Biochemist: What is the target, and where does the binder sit?

Structural biologist: It is a CBS domain-containing protein from a Candidatus Woesearchaeota archaeon. A nanobody covers a patch of strands and loops where hydrophobic side chains lie among charged ones. Every structure here is a model, and every binding outcome is predicted from those models, not measured.

Biochemist: The target sequence is: MPFNDRMHVWPASGVPRMKTGISVSEAMTKHPITVPPGTNLQTCAQVMLDHHVGSLLVKDGPGVVGIITEQDIVRKAVIKDMVASKTDVDDIMAMDLKVVSPKQDVADAIKLMRDQNIRHLPVVDERGQFTGLITAKDILRIQPELFKLLAEKIEKRK

The starting nanobody is: EVQLVESGGGLVQPGGSLRLSCAASGFTISKYIMAWFRQAPGKEREGVSGIFLILGSTYYADSVKGRFTISSDNAKNTVYLQMNSLRPEDTAVYYCARPRGIVDDVDSPESYDYWGKGTLVTVSS

Predicted structure:
Amino acid sequence: MPFNDRMHVWPASGVPRMKTGISVSEAMTKHPITVPPGTNLQTCAQVMLDHHVGSLLVKDGPGVVGIITEQDIVRKAVIKDMVASKTDVDDIMAMDLKVVSPKQDVADAIKLMRDQNIRHLPVVDERGQFTGLITAKDILRIQPELFKLLAEKIEKRK
Amino acid sequence: EVQLVESGGGLVQPGGSLRLSCAASGFTISKYIMAWFRQAPGKEREGVSGIFLILGSTYYADSVKGRFTISSDNAKNTVYLQMNSLRPEDTAVYYCARPRGIVDDVDSPESYDYWGKGTLVTVSS
Repeated sequence: MPFNDRMHVWPASGVPRMKTGISVSEAMTKHPITVPPGTNLQTCAQVMLDHHVGSLLVKDGPGVVGIITEQDIVRKAVIKDMVASKTDVDDIMAMDLKVVSPKQDVADAIKLMRDQNIRHLPVVDERGQFTGLITAKDILRIQPELFKLLAEKIEKRK
Repeated sequence: EVQLVESGGGLVQPGGSLRLSCAASGFTISKYIMAWFRQAPGKEREGVSGIFLILGSTYYADSVKGRFTISSDNAKNTVYLQMNSLRPEDTAVYYCARPRGIVDDVDSPESYDYWGKGTLVTVSS
């Protein structure tokens, strides 16, 4: 996967943020896959498999209340020997959601993903309404060179 | 425990002003949309105004634009509604509300899970 040299000009700490010219709304998935609260982890895993996704939004009627990822299932349930068919998604899902605006540049989403060590961000408009989900996969699809910026956190810490 | 406590309601003449307060506890207001709703006798609960501190934005129902101002004091974990140029049709019980999470429709009462008990505003001669 080629990386563009423009990504190597990503500023060091304390310099202005990079701008890609691509908005979050242009890159995002408008209709991400959801499950309701109370869905067990076995069903969550099946839904992920069937839809070829690594994460699900947990949606309680009109509201997104959490996110569950394949990593969460491994790190929070499998490692604790929990029974997947008897463990509700509510018990392990992430509820302190970080969000971005559809009008923000994708670089802002990349920075937040790096800083928080996450790959999925709900997108909310200026009124706080859910409009979509932006993921590391979405970034890779649009411009693979931007994905290198998501990875650079580890290299710079060395 | 999430709690929302409204205050500042009362009786006021047309053209007058009131400031409503919503003291929040059990969560940080800067992480959620905070909204004011109102319900007049015999009518459905309707959205009045909201504040979304993550993006630093506010919104207002058309019927109150230019007259009402929503604000917050993050140190006090409190949301305010300054109501100016009050009219008899503003008479209602005013509620502060917060959703459980991110919602599709901020104007719908069904999007909100936590409600205060309300404070009565009466605009009358």

Numbering runs sequentially along each chain, without an antibody scheme. What do F52Y and L55F do together in CDR2?

Structural biologist: They are predicted to improve binding, making this candidate the current lead. Y52 keeps the phenylalanine's packing on target V124 and G128 and adds R127. L55 touched only target S101, whereas F55 also covers V99, V100, V124 and D125. A broad ring plausibly suits that partly hydrophobic surface, though neither substitution is tested alone.

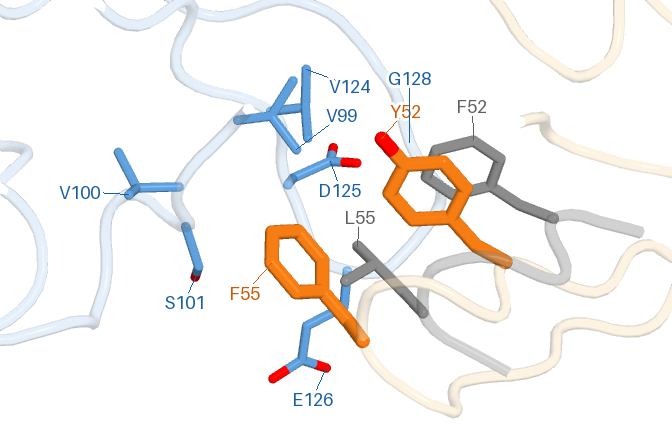
F52Y and L55F near target V99, S101, V124 and G128, with old side chains gray, new ones orange and target residues blue. Throughout, dashed lines are the polar contacts of just the one model drawn; the text counts only contacts that most of the models share.

Biochemist: What about I54M in CDR2 with G101F in CDR3?

Structural biologist: Predicted affinity decreases sharply. M54 rests on target V99 as the isoleucine did. G101 only grazed target V64, while F101 presses on V65 and L97, and the binder's I102 loses L97. Replacing a flexible glycine with a bulky ring may strain CDR3, but the methionine could also contribute.

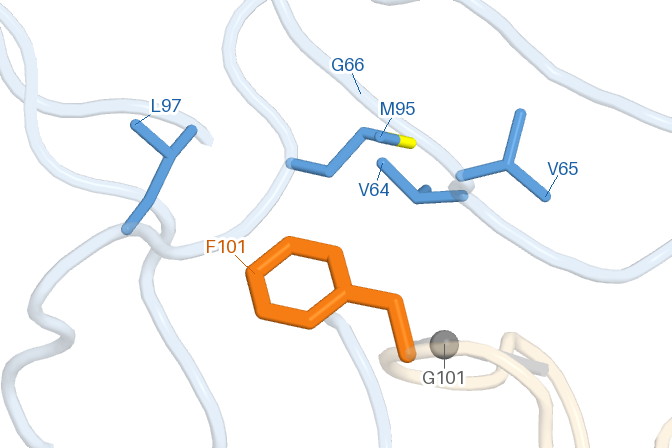
G101F beside target V64, V65 and L97.

Biochemist: And I33L, Y52E, D104S and D107Y, spread over all three CDRs?

Structural biologist: That candidate ranks far worse and has no reliable pose, so its contacts are unknown. In the lead, D104 and D107 form salt bridges with target K59 and R127. Removing both charges, along with the Y52 ring, is a plausible cause.

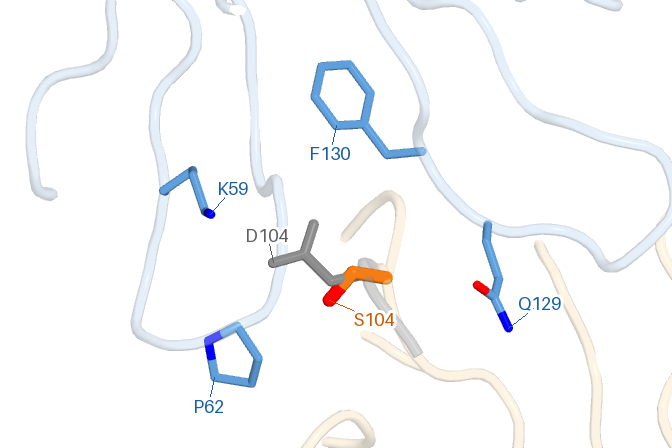
D104S near target K59, P62, Q129 and F130.

Biochemist: How does I33V fare alone, in CDR1?

Structural biologist: Predicted binding is greatly improved, and it joins the current lead. I33 brushed target R127, while V33 packs against G128. The binder's R100 gains packing on target D60, although I102 loses target L97 and D104 loses P62. A shorter side chain may let the target loop settle closer, but the contacts hardly explain so large a gain.

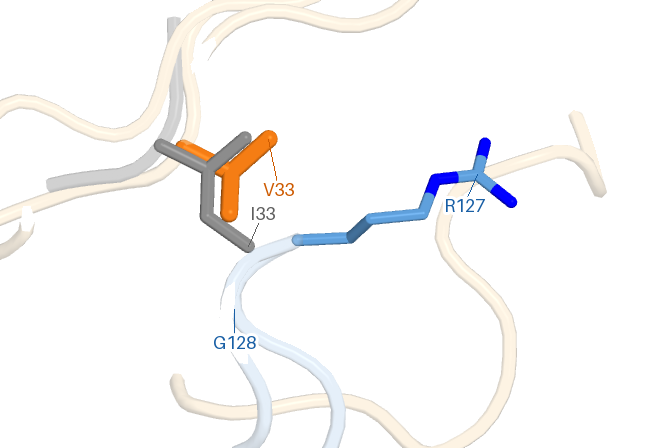
I33V beside target R127 and G128.

Biochemist: What happens with R100H in CDR3?

Structural biologist: It is predicted to impair binding. The arginine packs on target D60 and V65 and forms a salt bridge with D60. Histidine, shorter and mostly uncharged, keeps only V65 here, so leaving D60 without a partner is the likely cost.

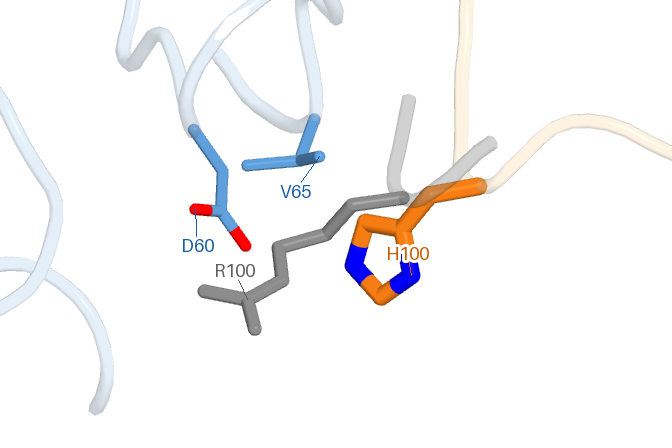
R100H with target D60 and V65.

Biochemist: Take I54W and F55E in CDR2, with I102Y and D105L in CDR3.

Structural biologist: The set is predicted to be strongly deleterious, and the complex cannot be modeled with confidence. The lead's I102 makes a backbone hydrogen bond with target V64 and nestles against P122, V124 and F130. Tyrosine may be too large there, and E55 would put an acid near target D125. Neither suspicion is tested separately.

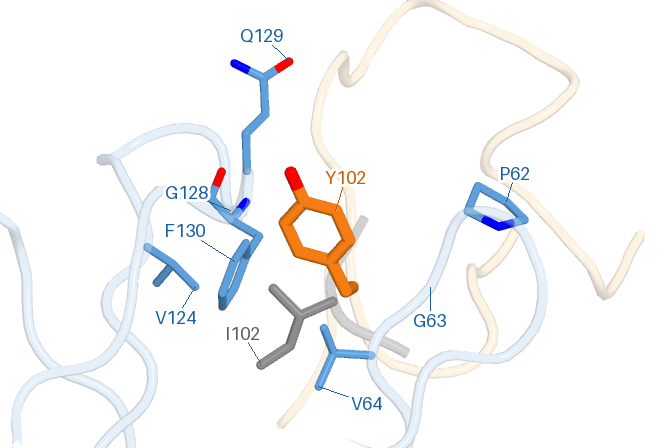
I102Y laid onto the earlier design's pose, near target V64, V124 and F130.

Biochemist: What does I54V do by itself?

Structural biologist: Predicted binding is essentially unchanged, so the lead keeps isoleucine. I54 packs on target V99, and the shorter valine scarcely reaches it, suggesting that this contact contributes little.

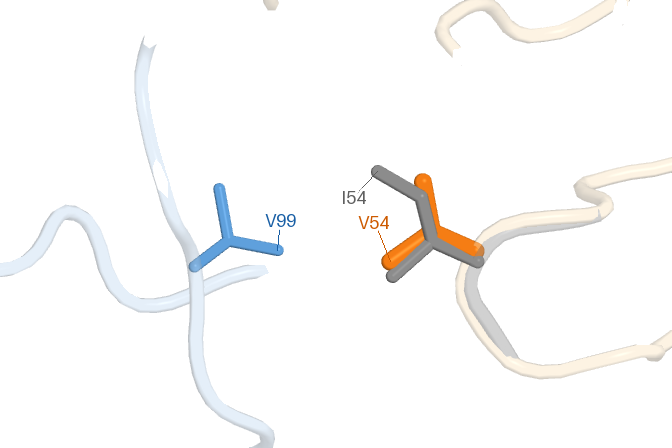
I54V next to target V99.

Biochemist: And S57T, also in CDR2?

Structural biologist: It is predicted to be neutral and is not kept. Both residues pack on target E126 and hydrogen-bond to its backbone. Threonine retains the hydroxyl, and its extra methyl finds no new partner.

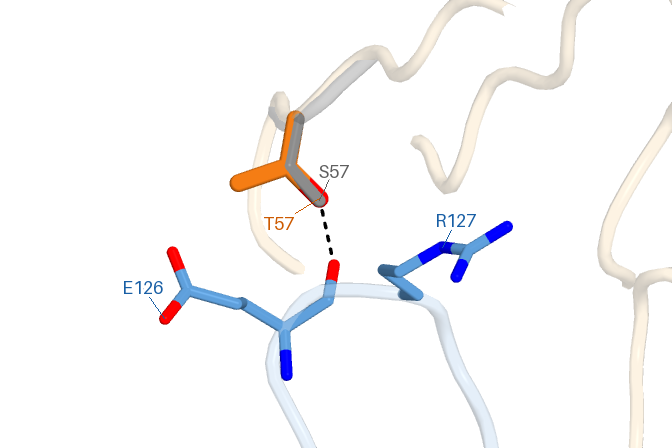
S57T beside target E126 and R127.

Biochemist: Suppose R100H is paired with V106T in CDR3.

Structural biologist: The pair ranks about level with the lead, which stays. In place of the arginine's salt bridge, H100 now hydrogen-bonds to target D60, packing on D60 and V65. T106 gives up the valine's packing on target R127, but keeps its packing and backbone hydrogen bond with Q129 and adds another hydrogen bond there. Threonine thus seems to offset the predicted cost of histidine.

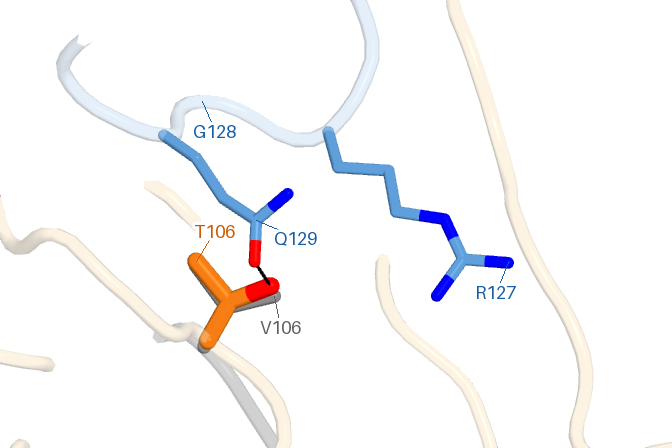
V106T along target R127, G128 and Q129.

Biochemist: How about Y59R in CDR2?

Structural biologist: Predicted affinity holds roughly steady, and tyrosine stays. Y59 packs on target R127, whereas R59 puts a like charge near it. The binder's F55 gains packing on target E126, which may compensate for any repulsion.

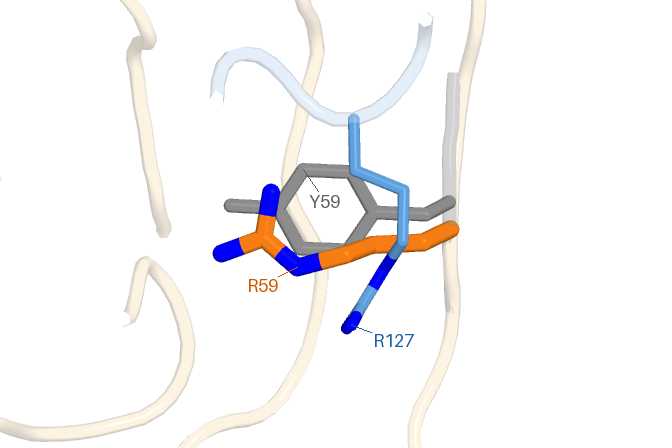
Y59R next to target R127.

Biochemist: What comes of S57I, Y59F, G101P and D104P?

Structural biologist: Predicted binding is greatly reduced, with no trustworthy placement of the nanobody. The set removes the S57 hydroxyl beside target E126 and the D104 charge facing target K59. The prolines could also distort CDR3, but the causes cannot be separated.

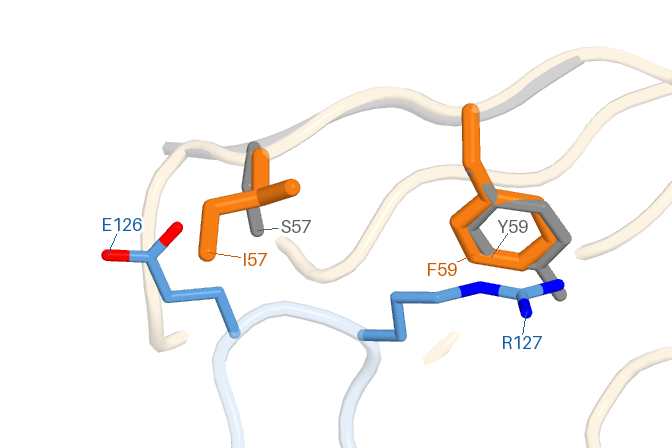
S57I and Y59F laid onto the earlier design's pose, near target E126 and R127.

Biochemist: And Y52M and Y59F with D105F and S111N?

Structural biologist: This candidate ranks much worse, again without a dependable pose. In the lead, D105 and S111 only skim target Q129 and P62, while both tyrosines pack on target R127. Losing the Y52 ring might matter, but no contacts are available to check that.

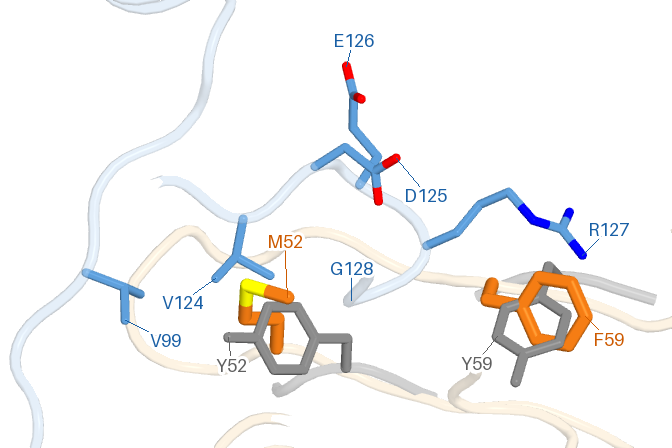
Y52M and Y59F near target V99 and V124 through G128.

Biochemist: What about V33Y, Y52K, F55Y and D105Q?

Structural biologist: They are predicted to impair binding severely. Y33 keeps target G128 and adds packing and a hydrogen bond to the R127 backbone, while Q105 remains marginal. But K52 has no stable contact, and Y55 leaves the phenylalanine's broad patch, touching only target V99. Binder K31 loses its salt bridge to target D96, I54 loses target V99, and S57 loses its hydrogen bond to target E126. CDR2 appears displaced, despite new backbone bonds from binder T58 and D104.

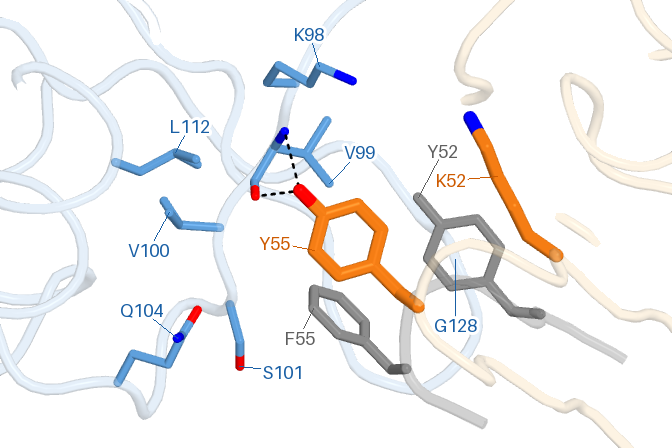
Y52K and F55Y near target V99, V100, S101 and G128.

Biochemist: How do K31N, I54V, V103I and V106T fare?

Structural biologist: Predicted affinity decreases steeply. N31, in CDR1, loses the lysine's salt bridge to target D96. I103 keeps the backbone hydrogen bond with target F130 but loses the valine's packing on P62. V54 again loosens from target V99, and T106 again adds a bond to Q129. Those two appear in neutral candidates, so suspicion falls on K31N or V103I.

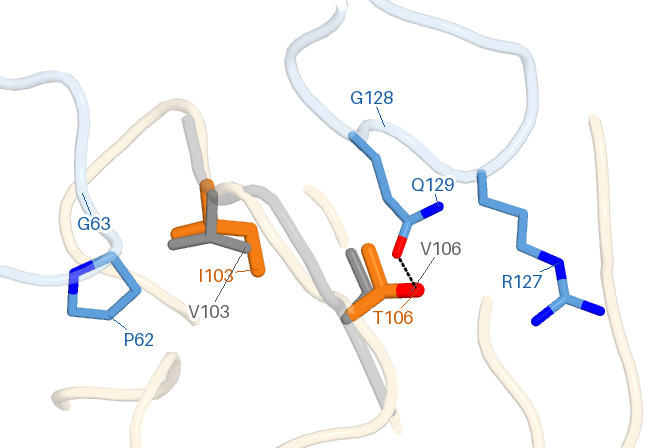
V103I and V106T near target P62, R127 and Q129.

Biochemist: And K31F, Y52M, I54V and F55M?

Structural biologist: That combination is predicted to be highly deleterious. F31 trades the salt bridge for packing on target D96 and K98, and binder Y32 gains a hydrogen bond to D96. M52 leaves target V124, R127 and G128 for V99, which V54 only grazes. M55 covers much of the phenylalanine's patch but misses target D125. The lost charge and CDR2 rings could each contribute.

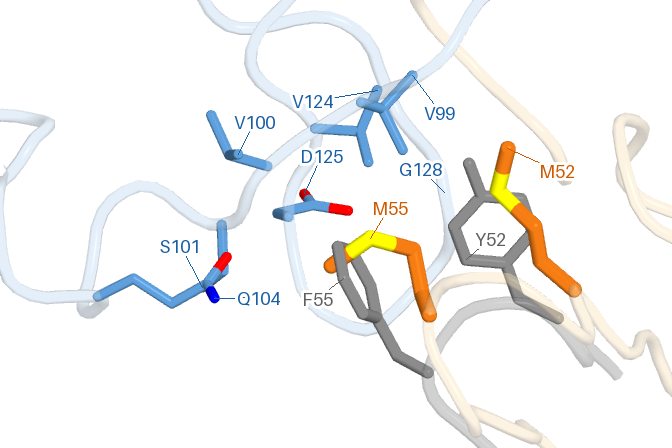
Y52M and F55M near target V99, S101, V124 and G128.

Biochemist: What happens with I54V, R100H, D104E and V106T?

Structural biologist: Predicted binding is improved, and all four enter the current lead. E104 keeps the salt bridge to target K59 and adds packing on F130. H100 and T106 hydrogen-bond to target D60 and Q129, and binder F55 picks up target V99 as V54 draws back. I54V and the R100H–V106T pair were each predicted to be neutral, which points to the longer glutamate, though D104E is never tested alone.

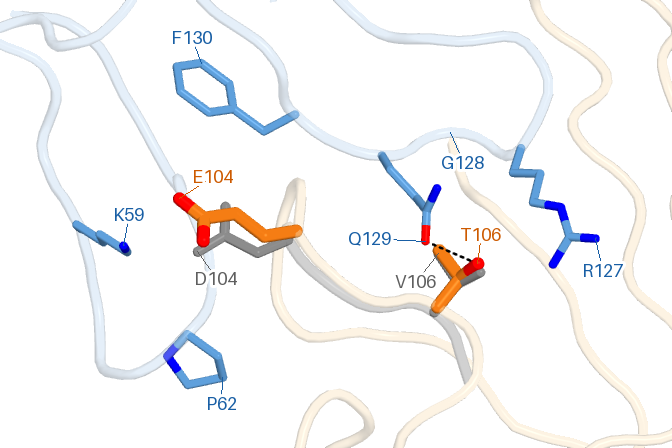
D104E and V106T near target K59, Q129 and F130.

Biochemist: Which design comes out best overall?

Structural biologist: That one. It carries I33V, F52Y, I54V, L55F, R100H, D104E and V106T, ranks far better than the start, and has a confidently predicted interface.

Its sequence is: EVQLVESGGGLVQPGGSLRLSCAASGFTISKYVMAWFRQAPGKEREGVSGIYLVFGSTYYADSVKGRFTISSDNAKNTVYLQMNSLRPEDTAVYYCARPHGIVEDTDSPESYDYWGKGTLVTVSS

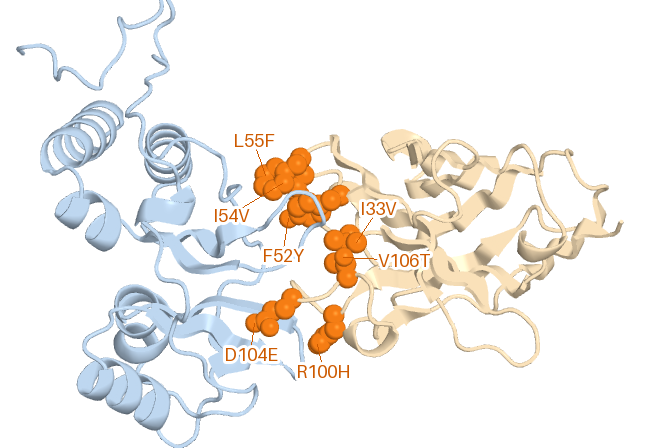
The whole final complex, with the target pale blue, the binder pale orange and side chains that differ from the start as orange spheres.

Biochemist: So what does this target want from a binder?

Structural biologist: The predictions favor a small valine at binder position 33 against target G128, and aromatics at 52 and 55 around target V124. In CDR3, binder I102 and V103 pair their backbones with target V64 and F130 while supplying hydrophobic packing.

Around that core, the favored designs match charges: binder K31 with target D96, an acid at binder 104 with target K59, and binder D107 with target R127. Binder 100 needs a partner for target D60, either arginine or histidine accompanied by T106. Small hydroxyl side chains suit binder 57 and 106, facing target E126 and Q129, while 54 and 59 tolerate some change.

The predictions disfavor R100H alone. They also argue against losing the ring at 52, removing those paired charges, or putting bulk or proline at binder 101 and bulk at 102, although those warnings rest on combined substitutions.